The target was a carboxypeptidase regulatory-like domain-containing protein from a Flavobacteriales bacterium: MNFQPLHKRTLLHTALFILAVTCSLFANAQGHVVFKGSILMANSTNAEVSMIVTDGVDTMDVMIGRHGQYNFAVPANEIVSVIVTSENHITKEIKLDTHNAPEAKGPFARTAQVEFYVELEPQSTTQPMMYSGLAGSIYFAPQGEGVRTMIVPTPQPKNMLVSNTFTAAL

The starting binder was a 114-residue nanobody: DVQLQESGGGLVQAGGSLRLSCAASGSFLDFALVGWWRQAPGKEREFVARILDGAKTDLADSVKGRFTISIDSAENTLALQMNRLKPEDTAVYYCFAWRLRSYWGQGTQVTVSS

Modelled complex:
Amino acid sequence: MNFQPLHKRTLLHTALFILAVTCSLFANAQGHVVFKGSILMANSTNAEVSMIVTDGVDTMDVMIGRHGQYNFAVPANEIVSVIVTSENHITKEIKLDTHNAPEAKGPFARTAQVEFYVELEPQSTTQPMMYSGLAGSIYFAPQGEGVRTMIVPTPQPKNMLVSNTFTAAL
Amino acid sequence: DVQLQESGGGLVQAGGSLRLSCAASGSFLDFALVGWWRQAPGKEREFVARILDGAKTDLADSVKGRFTISIDSAENTLALQMNRLKPEDTAVYYCFAWRLRSYWGQGTQVTVSS
């Protein structure tokens, strides 16, 4: 019934502790990627900037610092949209894909961090502009080959976009 | 603070139609993102449809061709027209709006019987 003296009990408690820690780490061990950076505008104005992250299940309002800085985390192996808007600026939607992100392993592993900047463009005063889709994307190359970005360079007139949608999809 | 109130839910037979509406205390055209999410019993909430910046419409693949989202600026409502309803469309449907903060409605139940 009983283990040998305290030595065997110590080994049992140590094994249980390691198992509990291991289970806790696996339960909370979904890795994540930290995205941080700043929102840039041509004039350093006091225009209020808003950022939201959505993955099609949930949404997260991102706090924007006084100098436009942001910092948020996305679970590994996810695809999320980041939408950035400000009054009198063209709204940008950016896809973040954390597949292939380095995963933390062991006690010395580090969370992947990606620094990127979002430049908001002033809205036209005569002809409203918008992107027809994503303004860009950020993803990880396979096999640890690093972070990649793709930028869509040109928004288009809102009236033309609505007209195209009406012709093709409405 | 903005308040959102859904209406138009109910019980409908498969193949039928429903139109959901969401009223807001502010203008829907002032939001950068508006849309509908749904949550079926025992499942996570999932995206259904959205309008970005008053113009770019996206729908979940599971509802494309059956659902339509629109803003009625005259009535100041966000509408979800649901056609050819299936039992798997049974869920609580939530209105969503965002510009500076996220706002969620309390939800309206849609039940599709076989």
């Amino acid at each position: 019934m009983n283990f040998q003296p305290l030595h065997k009990r110590t080994l049992l408690h140590t094994a249980l502790f390691i198992l509990a820690v291991t289970c806790s780490l696996f339960a909370n061990a979904q890795g994540h990627v930290v995205f941080k950076g700043s929102i840039l505008m041509a004039n350093s104005t006091n225009a209020e900037v808003s950022m939201i992250v959505t993955d099609g299940v949930d949404t997260m309002d991102v706090m924007i610092g006084r100098h436009g800085q942001y910092n948020f985390a996305v679970p590994a192996n996810e695809i999320v949209s980041v939408i950035v808007t400000s009054e009198n600026h063209i709204t940008k939607e950016i896809k973040l894909d954390t597949h292939n992100a380095p995963e933390a392993k062991g006690p010395f592993a580090r969370t992947a961090q990606v620094e990127f900047y979002v430049e908001l463009e002033p809205q036209s005063t005569t002809q409203p502009m918008m992107y027809s889709g994503l303004a860009g994307s950020i993803y990880f190359a396979p096999q640890g080959e690093g972070v990649r970005t793709m930028i869509v360079p040109t928004p288009q007139p809102k009236n033309m976009l609505v007209s195209n949608t009406f012709t093709a999809a409405l | 603070d903005v308040q959102l109130q859904e209406s138009g839910g109910g019980l409908v037979q498969a193949g039928g139609s429903l139109r959901l509406s969401c009223a807001a205390s502010g203008s829907f055209l002032d939001f950068a993102l508006v849309g509908w999410w749904r949550q079926a019993p025992g499942k996570e909430r999932e995206f259904v449809a959205r309008i970005l910046d008053g113009a770019k419409t996206d729908l979940a693949d599971s509802v494309k061709g059956r659902f339509t989202i629109s803003i009625d600026s005259a009535e100041n409502t966000l509408a979800l027209q649901m056609n050819r309803l299936k039992p798997e469309d049974t869920a609580v449907y939530y209105c969503f709006a965002w510009r500076l903060r996220s706002y969620w409605g309390q939800g309206t139940q849609v039940t599709v019987s076989s």

The site spanned a set of target strands and neighbouring loops, with nonpolar surface at Ile52, Ile83 and Met130 and acidic side chains at Glu48, Asp58, Asp61 and Glu93. The nanobody met it with its three variable loops, CDR1 to CDR3, and part of its framework. Numbering here is sequential along each chain and follows no antibody scheme. Nothing was measured: all structures and outcomes were computed predictions.

The first variant combined L33V and S102N, and predicted binding worsened sharply. In the starting design, Leu33 of CDR1 lay against the target's Ile83, while Ser102 of CDR3 hydrogen-bonded to the target's Asp61 through both backbone and side chain. The variant could not be placed reliably on the target. Valine's shorter reach, asparagine's larger polar group, or both could have been responsible.

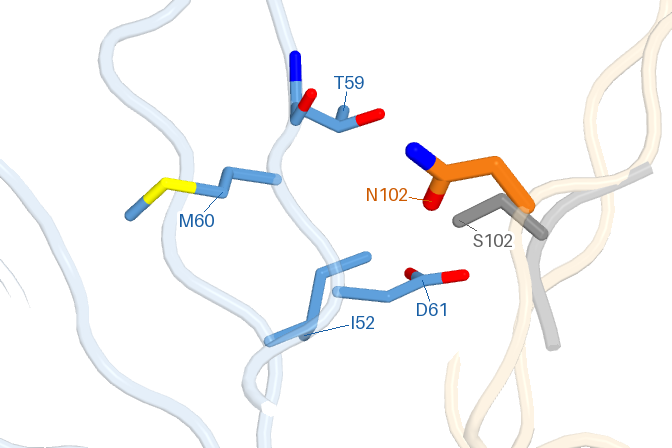
S102N laid onto the earlier pose, with the old side chain gray, the new one orange, and target residues Ile52, Thr59, Met60 and Asp61 blue. Here and below, any dashes link polar atoms that lie close in one sampled model; the description keeps to bonds found in a majority of the models.

In the variant with R99K and R101Y, predicted recognition of the target was poorer. Position 99 of CDR3 kept its backbone hydrogen bond to the target's Ser50, and position 101 only grazed the target's Asp61, before and after. The binder shifted on the site, but these unchanged contacts did not explain the loss.

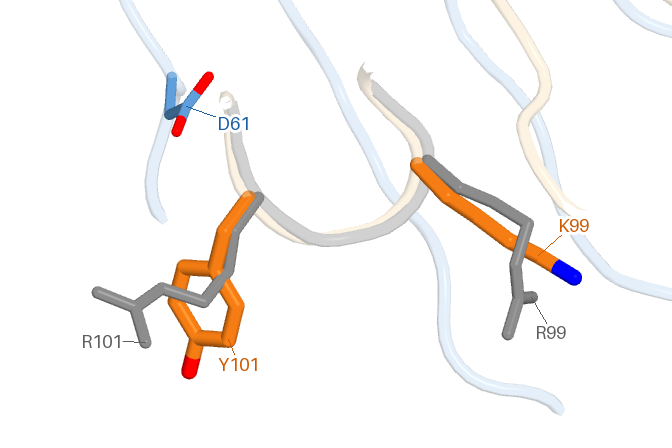
R99K and R101Y, shown with the target's Asp61.

Given R50H alone, modelled binding dropped steeply. Arg50 of CDR2 had formed a salt bridge with the target's Glu93, and with histidine no dependable binding arrangement emerged. Histidine is shorter and mostly uncharged at neutral pH, so it probably could supply neither the reach nor the charge for that pairing.

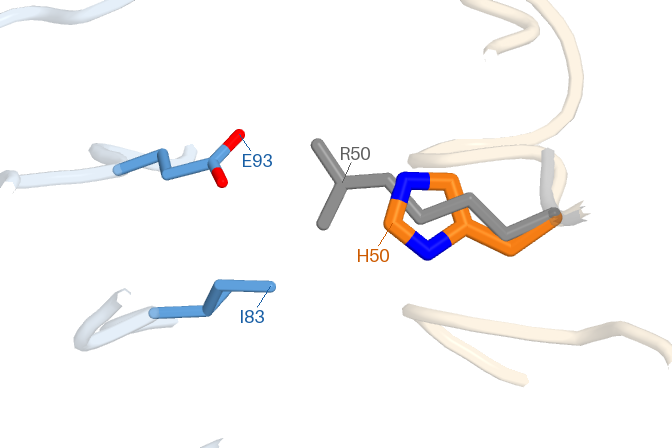
R50H laid onto the earlier pose, beside the target's Ile83 and Glu93.

A32S with W98H was predicted to be strongly affinity-reducing. Ala32 of CDR1 had touched the target's Thr85, and Trp98 of CDR3 had spread across the target's Ser50, Met51, Ile52, Ile83 and Thr85. The variant had no well-defined position on the site. A small, polar imidazole would plausibly cover those strands less well than tryptophan's broad indole, although the serine may have contributed too.

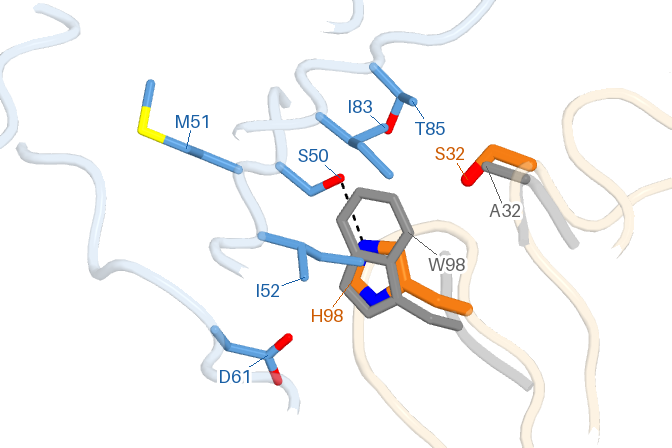
W98H and A32S, with target residues including Ser50, Ile52, Ile83 and Thr85.

Relative to the starting design, still the best design so far, K56Q was computed to be detrimental to binding. Lys56 of CDR2 had rested against the target's loop residues Ser132 and Gly133. Glutamine kept the Ser132 contact and hydrogen-bonded to its backbone, but left Gly133, and the binder moved. A new hydrogen bond need not be a net gain, since both partners must give up bonds to water.

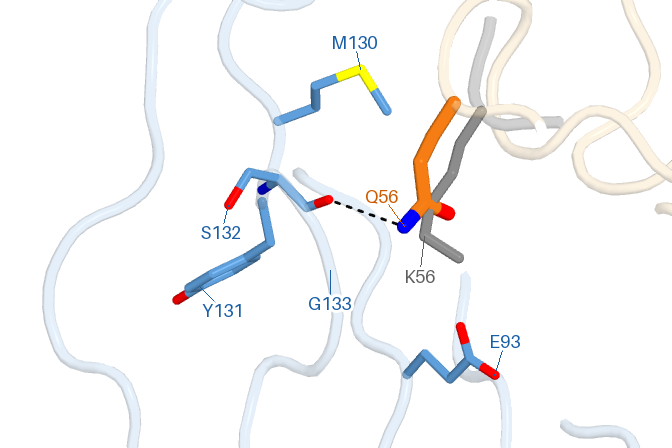
K56Q near the target's Glu93 and the stretch from Met130 to Gly133.

Next came F28I with L100R, and predicted binding improved. Position 28 of CDR1 made no lasting target contact with either side chain. Leu100 of CDR3 had lain against the target's Glu48; arginine kept that contact and added a salt bridge. The binder's Arg45 also gained a hydrogen bond to the backbone of the target's Val57. Giving the carboxylate a positive partner was the likeliest explanation, though neither substitution was tested alone. Both were carried forward.

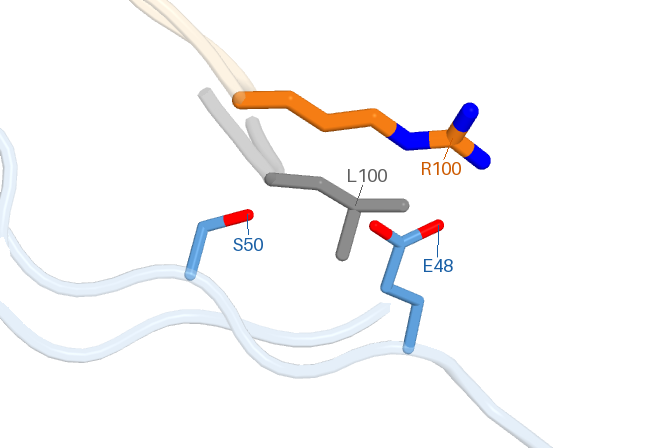
L100R beside the target's Glu48 and Ser50.

In the variant adding L29Y and D53E, modelled recognition was about the same. Position 29 of CDR1 still had no stable target contact. In CDR2, Glu53 preserved aspartate's hydrogen bonds to the target's Thr91 and Lys158, packed against Thr91 and Met130, and formed a salt bridge with Lys158. The binder shifted, its Lys56 pairing with the target's Glu93 while its Leu52 left Thr91. Gains and losses may have cancelled, and neither substitution was kept.

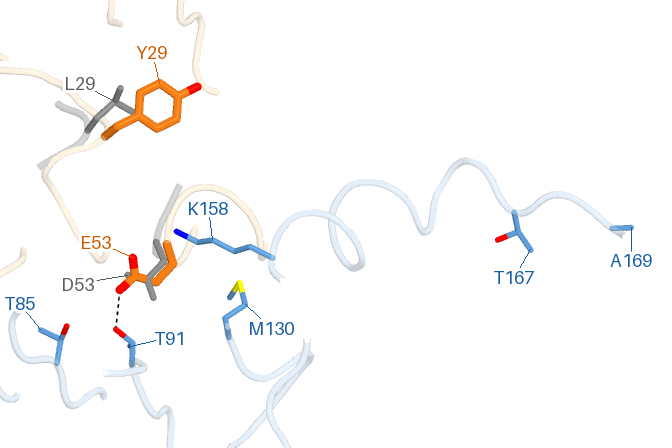
D53E and L29Y, with target residues including Thr91, Met130 and Lys158.

With L29T and R50G, predicted binding fell far below that of the best design so far. The binder's Leu29 had no steady contact to lose, whereas glycine at position 50 removed the side chain that paired with the target's Glu93. No convincing complex remained. Together with R50H, this pointed to the salt bridge as an anchor, though glycine could also have loosened the backbone.

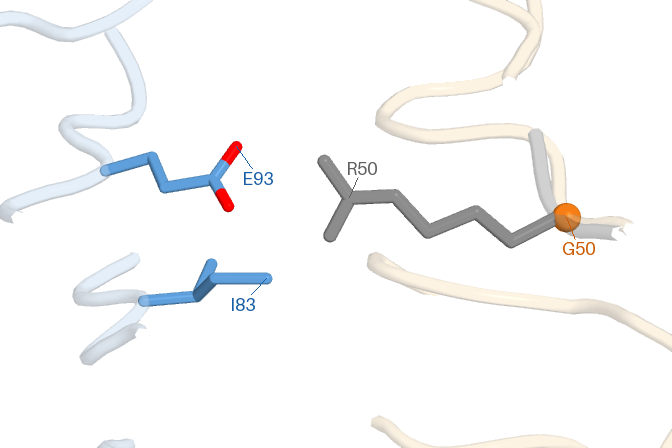
R50G laid onto the earlier pose, beside the target's Ile83 and Glu93.

K56L was predicted to be affinity-enhancing, and it was carried forward. Leucine stayed against the target's Ser132 but lost lysine's contact with Gly133, and the binder's Arg45 lost its hydrogen bond to the target's Val57, so the contacts alone did not explain the gain. Glutamine had also removed the charge and fared worse, which suggested that nonpolar character was what suited this spot near the target's Met130.

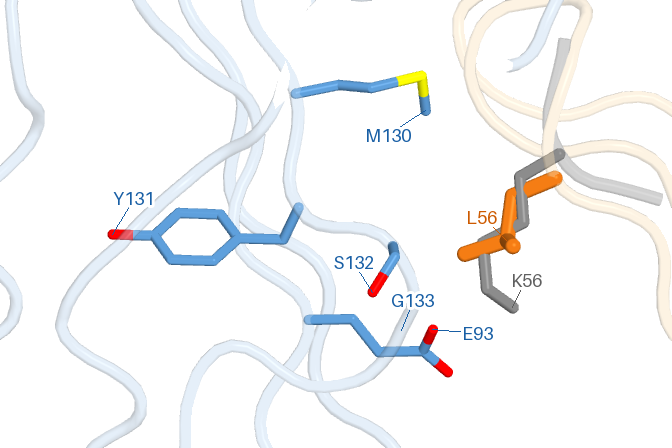
K56L near the target's Glu93, Met130, Tyr131, Ser132 and Gly133.

Compared with this new best design so far, A32S with D53S was expected to be highly detrimental to binding. The binder's Ala32 had touched the target's Thr85, and its Asp53 had hydrogen-bonded to the target's Thr91 and Lys158. The variant could not be positioned with confidence. Serine made the first position more polar and the second shorter and uncharged, and either change might have mattered.

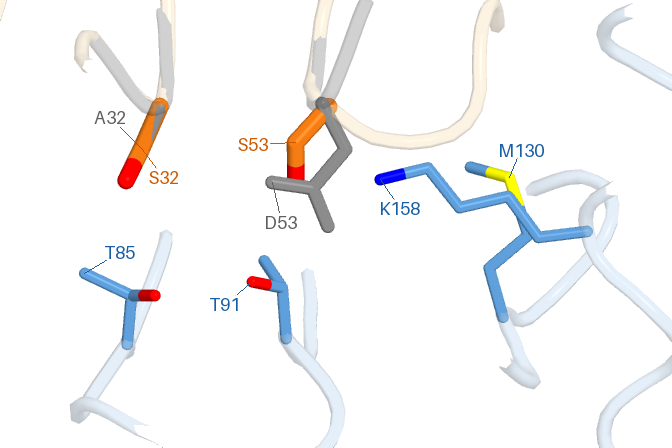
D53S and A32S laid onto the earlier pose, with the target's Thr85, Thr91, Met130 and Lys158.

For L33R with R100K, the predicted consequence was much weaker binding. The binder's Leu33 had packed against the target's Ile83, and its Arg100 had paired with the target's Glu48; afterwards there was no reliable placement. Lysine retained the positive charge, so putting a charged arginine against a hydrophobic isoleucine seemed the more disruptive change, but the two effects were not separated.

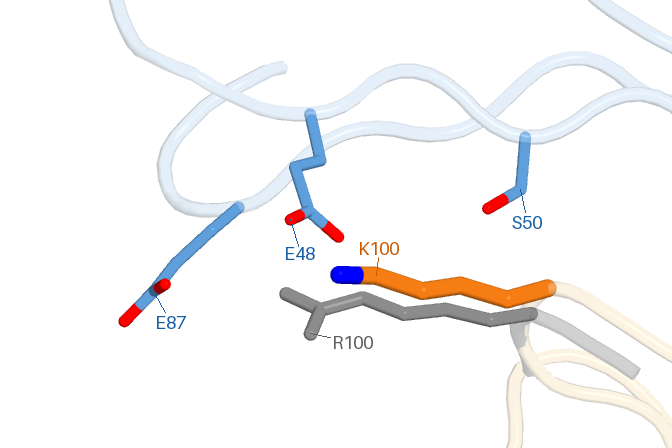
R100K laid onto the earlier pose, near the target's Glu48, Ser50 and Glu87.

In the variant with L52M and R100Q, computed recognition was poorer. Methionine in CDR2 touched the target's Ile83 and Thr91 just as leucine had, and the binder's Ala55 gained contact with the target's Lys158. In CDR3, Gln100 offered the target's Glu48 only a hydrogen bond in place of arginine's packing and salt bridge. That fitted a preference for positive charge there, without ruling out a cost from the more flexible methionine.

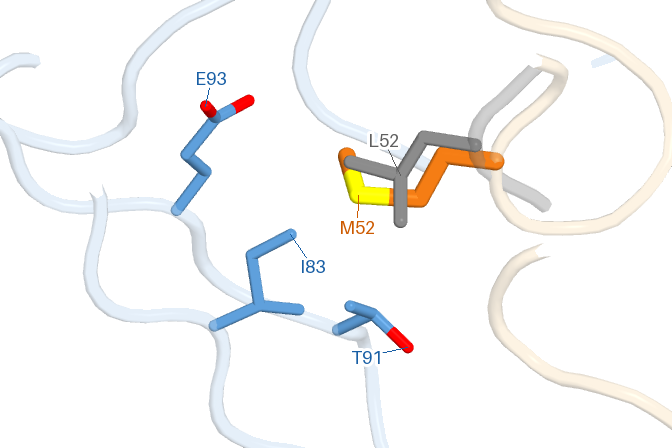
L52M with the target's Ile83, Thr91 and Glu93.

Given A55L and S102Y, modelled binding dropped a long way. Ala55 of CDR2 had touched the target's Met130 and Val162, and the binder's Ser102 had held the target's Asp61. With both side chains enlarged, no trustworthy arrangement was found. A tyrosine ring may not have fitted where serine approached the aspartate so closely, and leucine may have added crowding of its own.

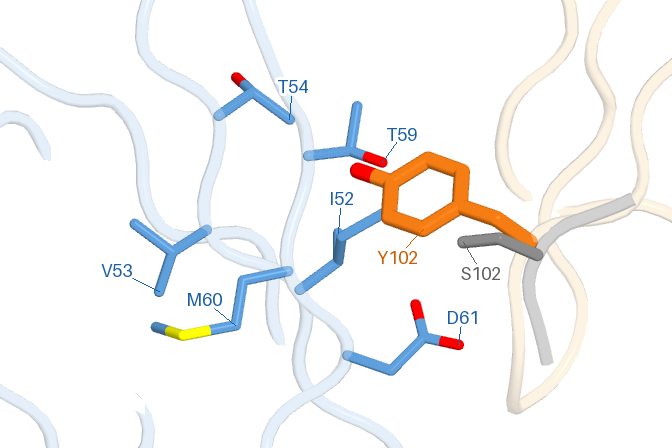
S102Y laid onto the earlier pose, with target residues including Ile52, Thr59 and Asp61.

A32V with A55V was computed to be affinity-enhancing, and both were kept. The binder's Val32 retained alanine's contact with the target's Thr85. Its Val55 lay against the target's Met130, Lys158 and Leu161, where alanine had reached Met130 and Val162. The binder's Leu52 and Asp53 traded the target's Thr91 for Glu93 and Met130 respectively, and its Arg100 lost packing on the target's Glu48 but kept the salt bridge. Modestly larger nonpolar side chains probably filled space better, though neither valine could be credited individually.

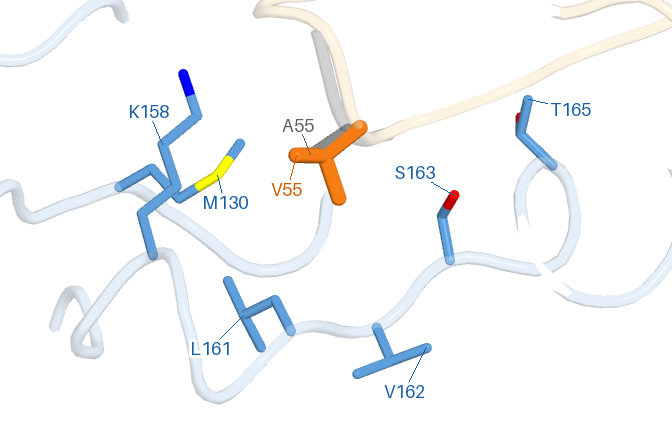
A55V with target residues including Met130, Lys158, Leu161 and Val162.

Relative to that design, S102N alone was predicted to be severely detrimental to binding. Asparagine still hydrogen-bonded to the target's Asp61, and the binder's Trp98 gained a bond to the same aspartate, but serine's backbone hydrogen bond was gone. Serine's small size probably let backbone and side chain engage together. This substitution might therefore have sufficed for the earlier loss when paired with L33V.

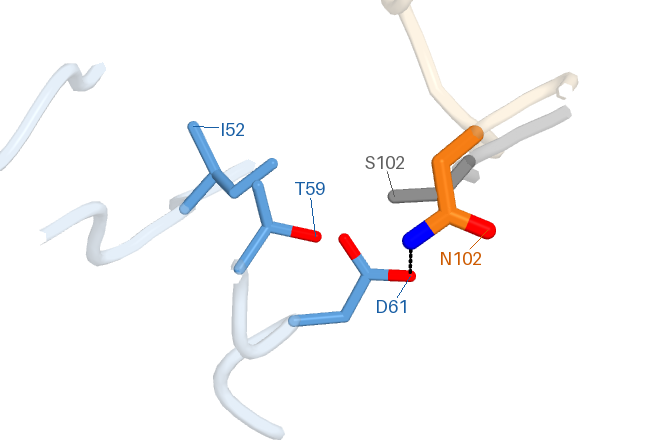
S102N beside the target's Ile52, Thr59 and Asp61.

The best design overall carried F28I, A32V, A55V, K56L and L100R, had a confidently modelled interface, and was predicted to bind far better than the start: DVQLQESGGGLVQAGGSLRLSCAASGSILDFVLVGWWRQAPGKEREFVARILDGVLTDLADSVKGRFTISIDSAENTLALQMNRLKPEDTAVYYCFAWRRRSYWGQGTQVTVSS

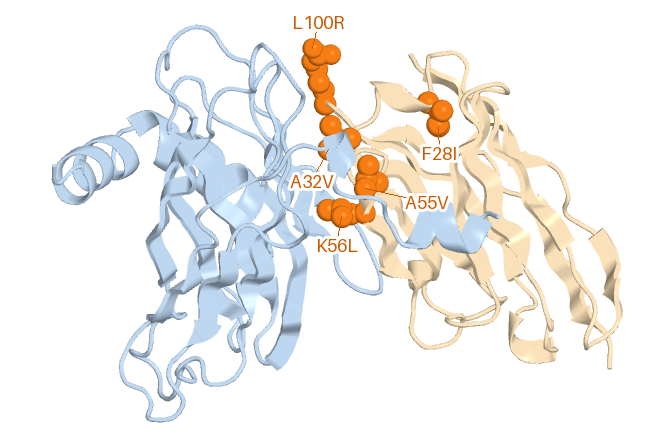
The final complex, with the target pale blue, the binder pale orange, and side chains that differ from the start as orange spheres.

The predictions favoured a binder that covered the target's strands with nonpolar side chains and gave the surrounding acids suitable partners. The binder's Trp98, Phe96, Leu33 and Leu52 supplied the cover, while its Arg50 and Arg100 paired with the target's Glu93 and Glu48, and its small Ser102 held the target's Asp61. Framework residues Arg45 and Phe47 engaged the target's Asp58 and Gly56, although, like the binder's Phe96, they were never varied. Leucine was favoured at binder position 56, and valines, tested together, at 32 and 55.

The clearest things to avoid in the binder, each shown by a single substitution, were histidine in place of Arg50, asparagine in place of Ser102, and glutamine at 56. Paired substitutions argued more tentatively against polar side chains at 32, 33 and 98, and against giving up arginine at 100.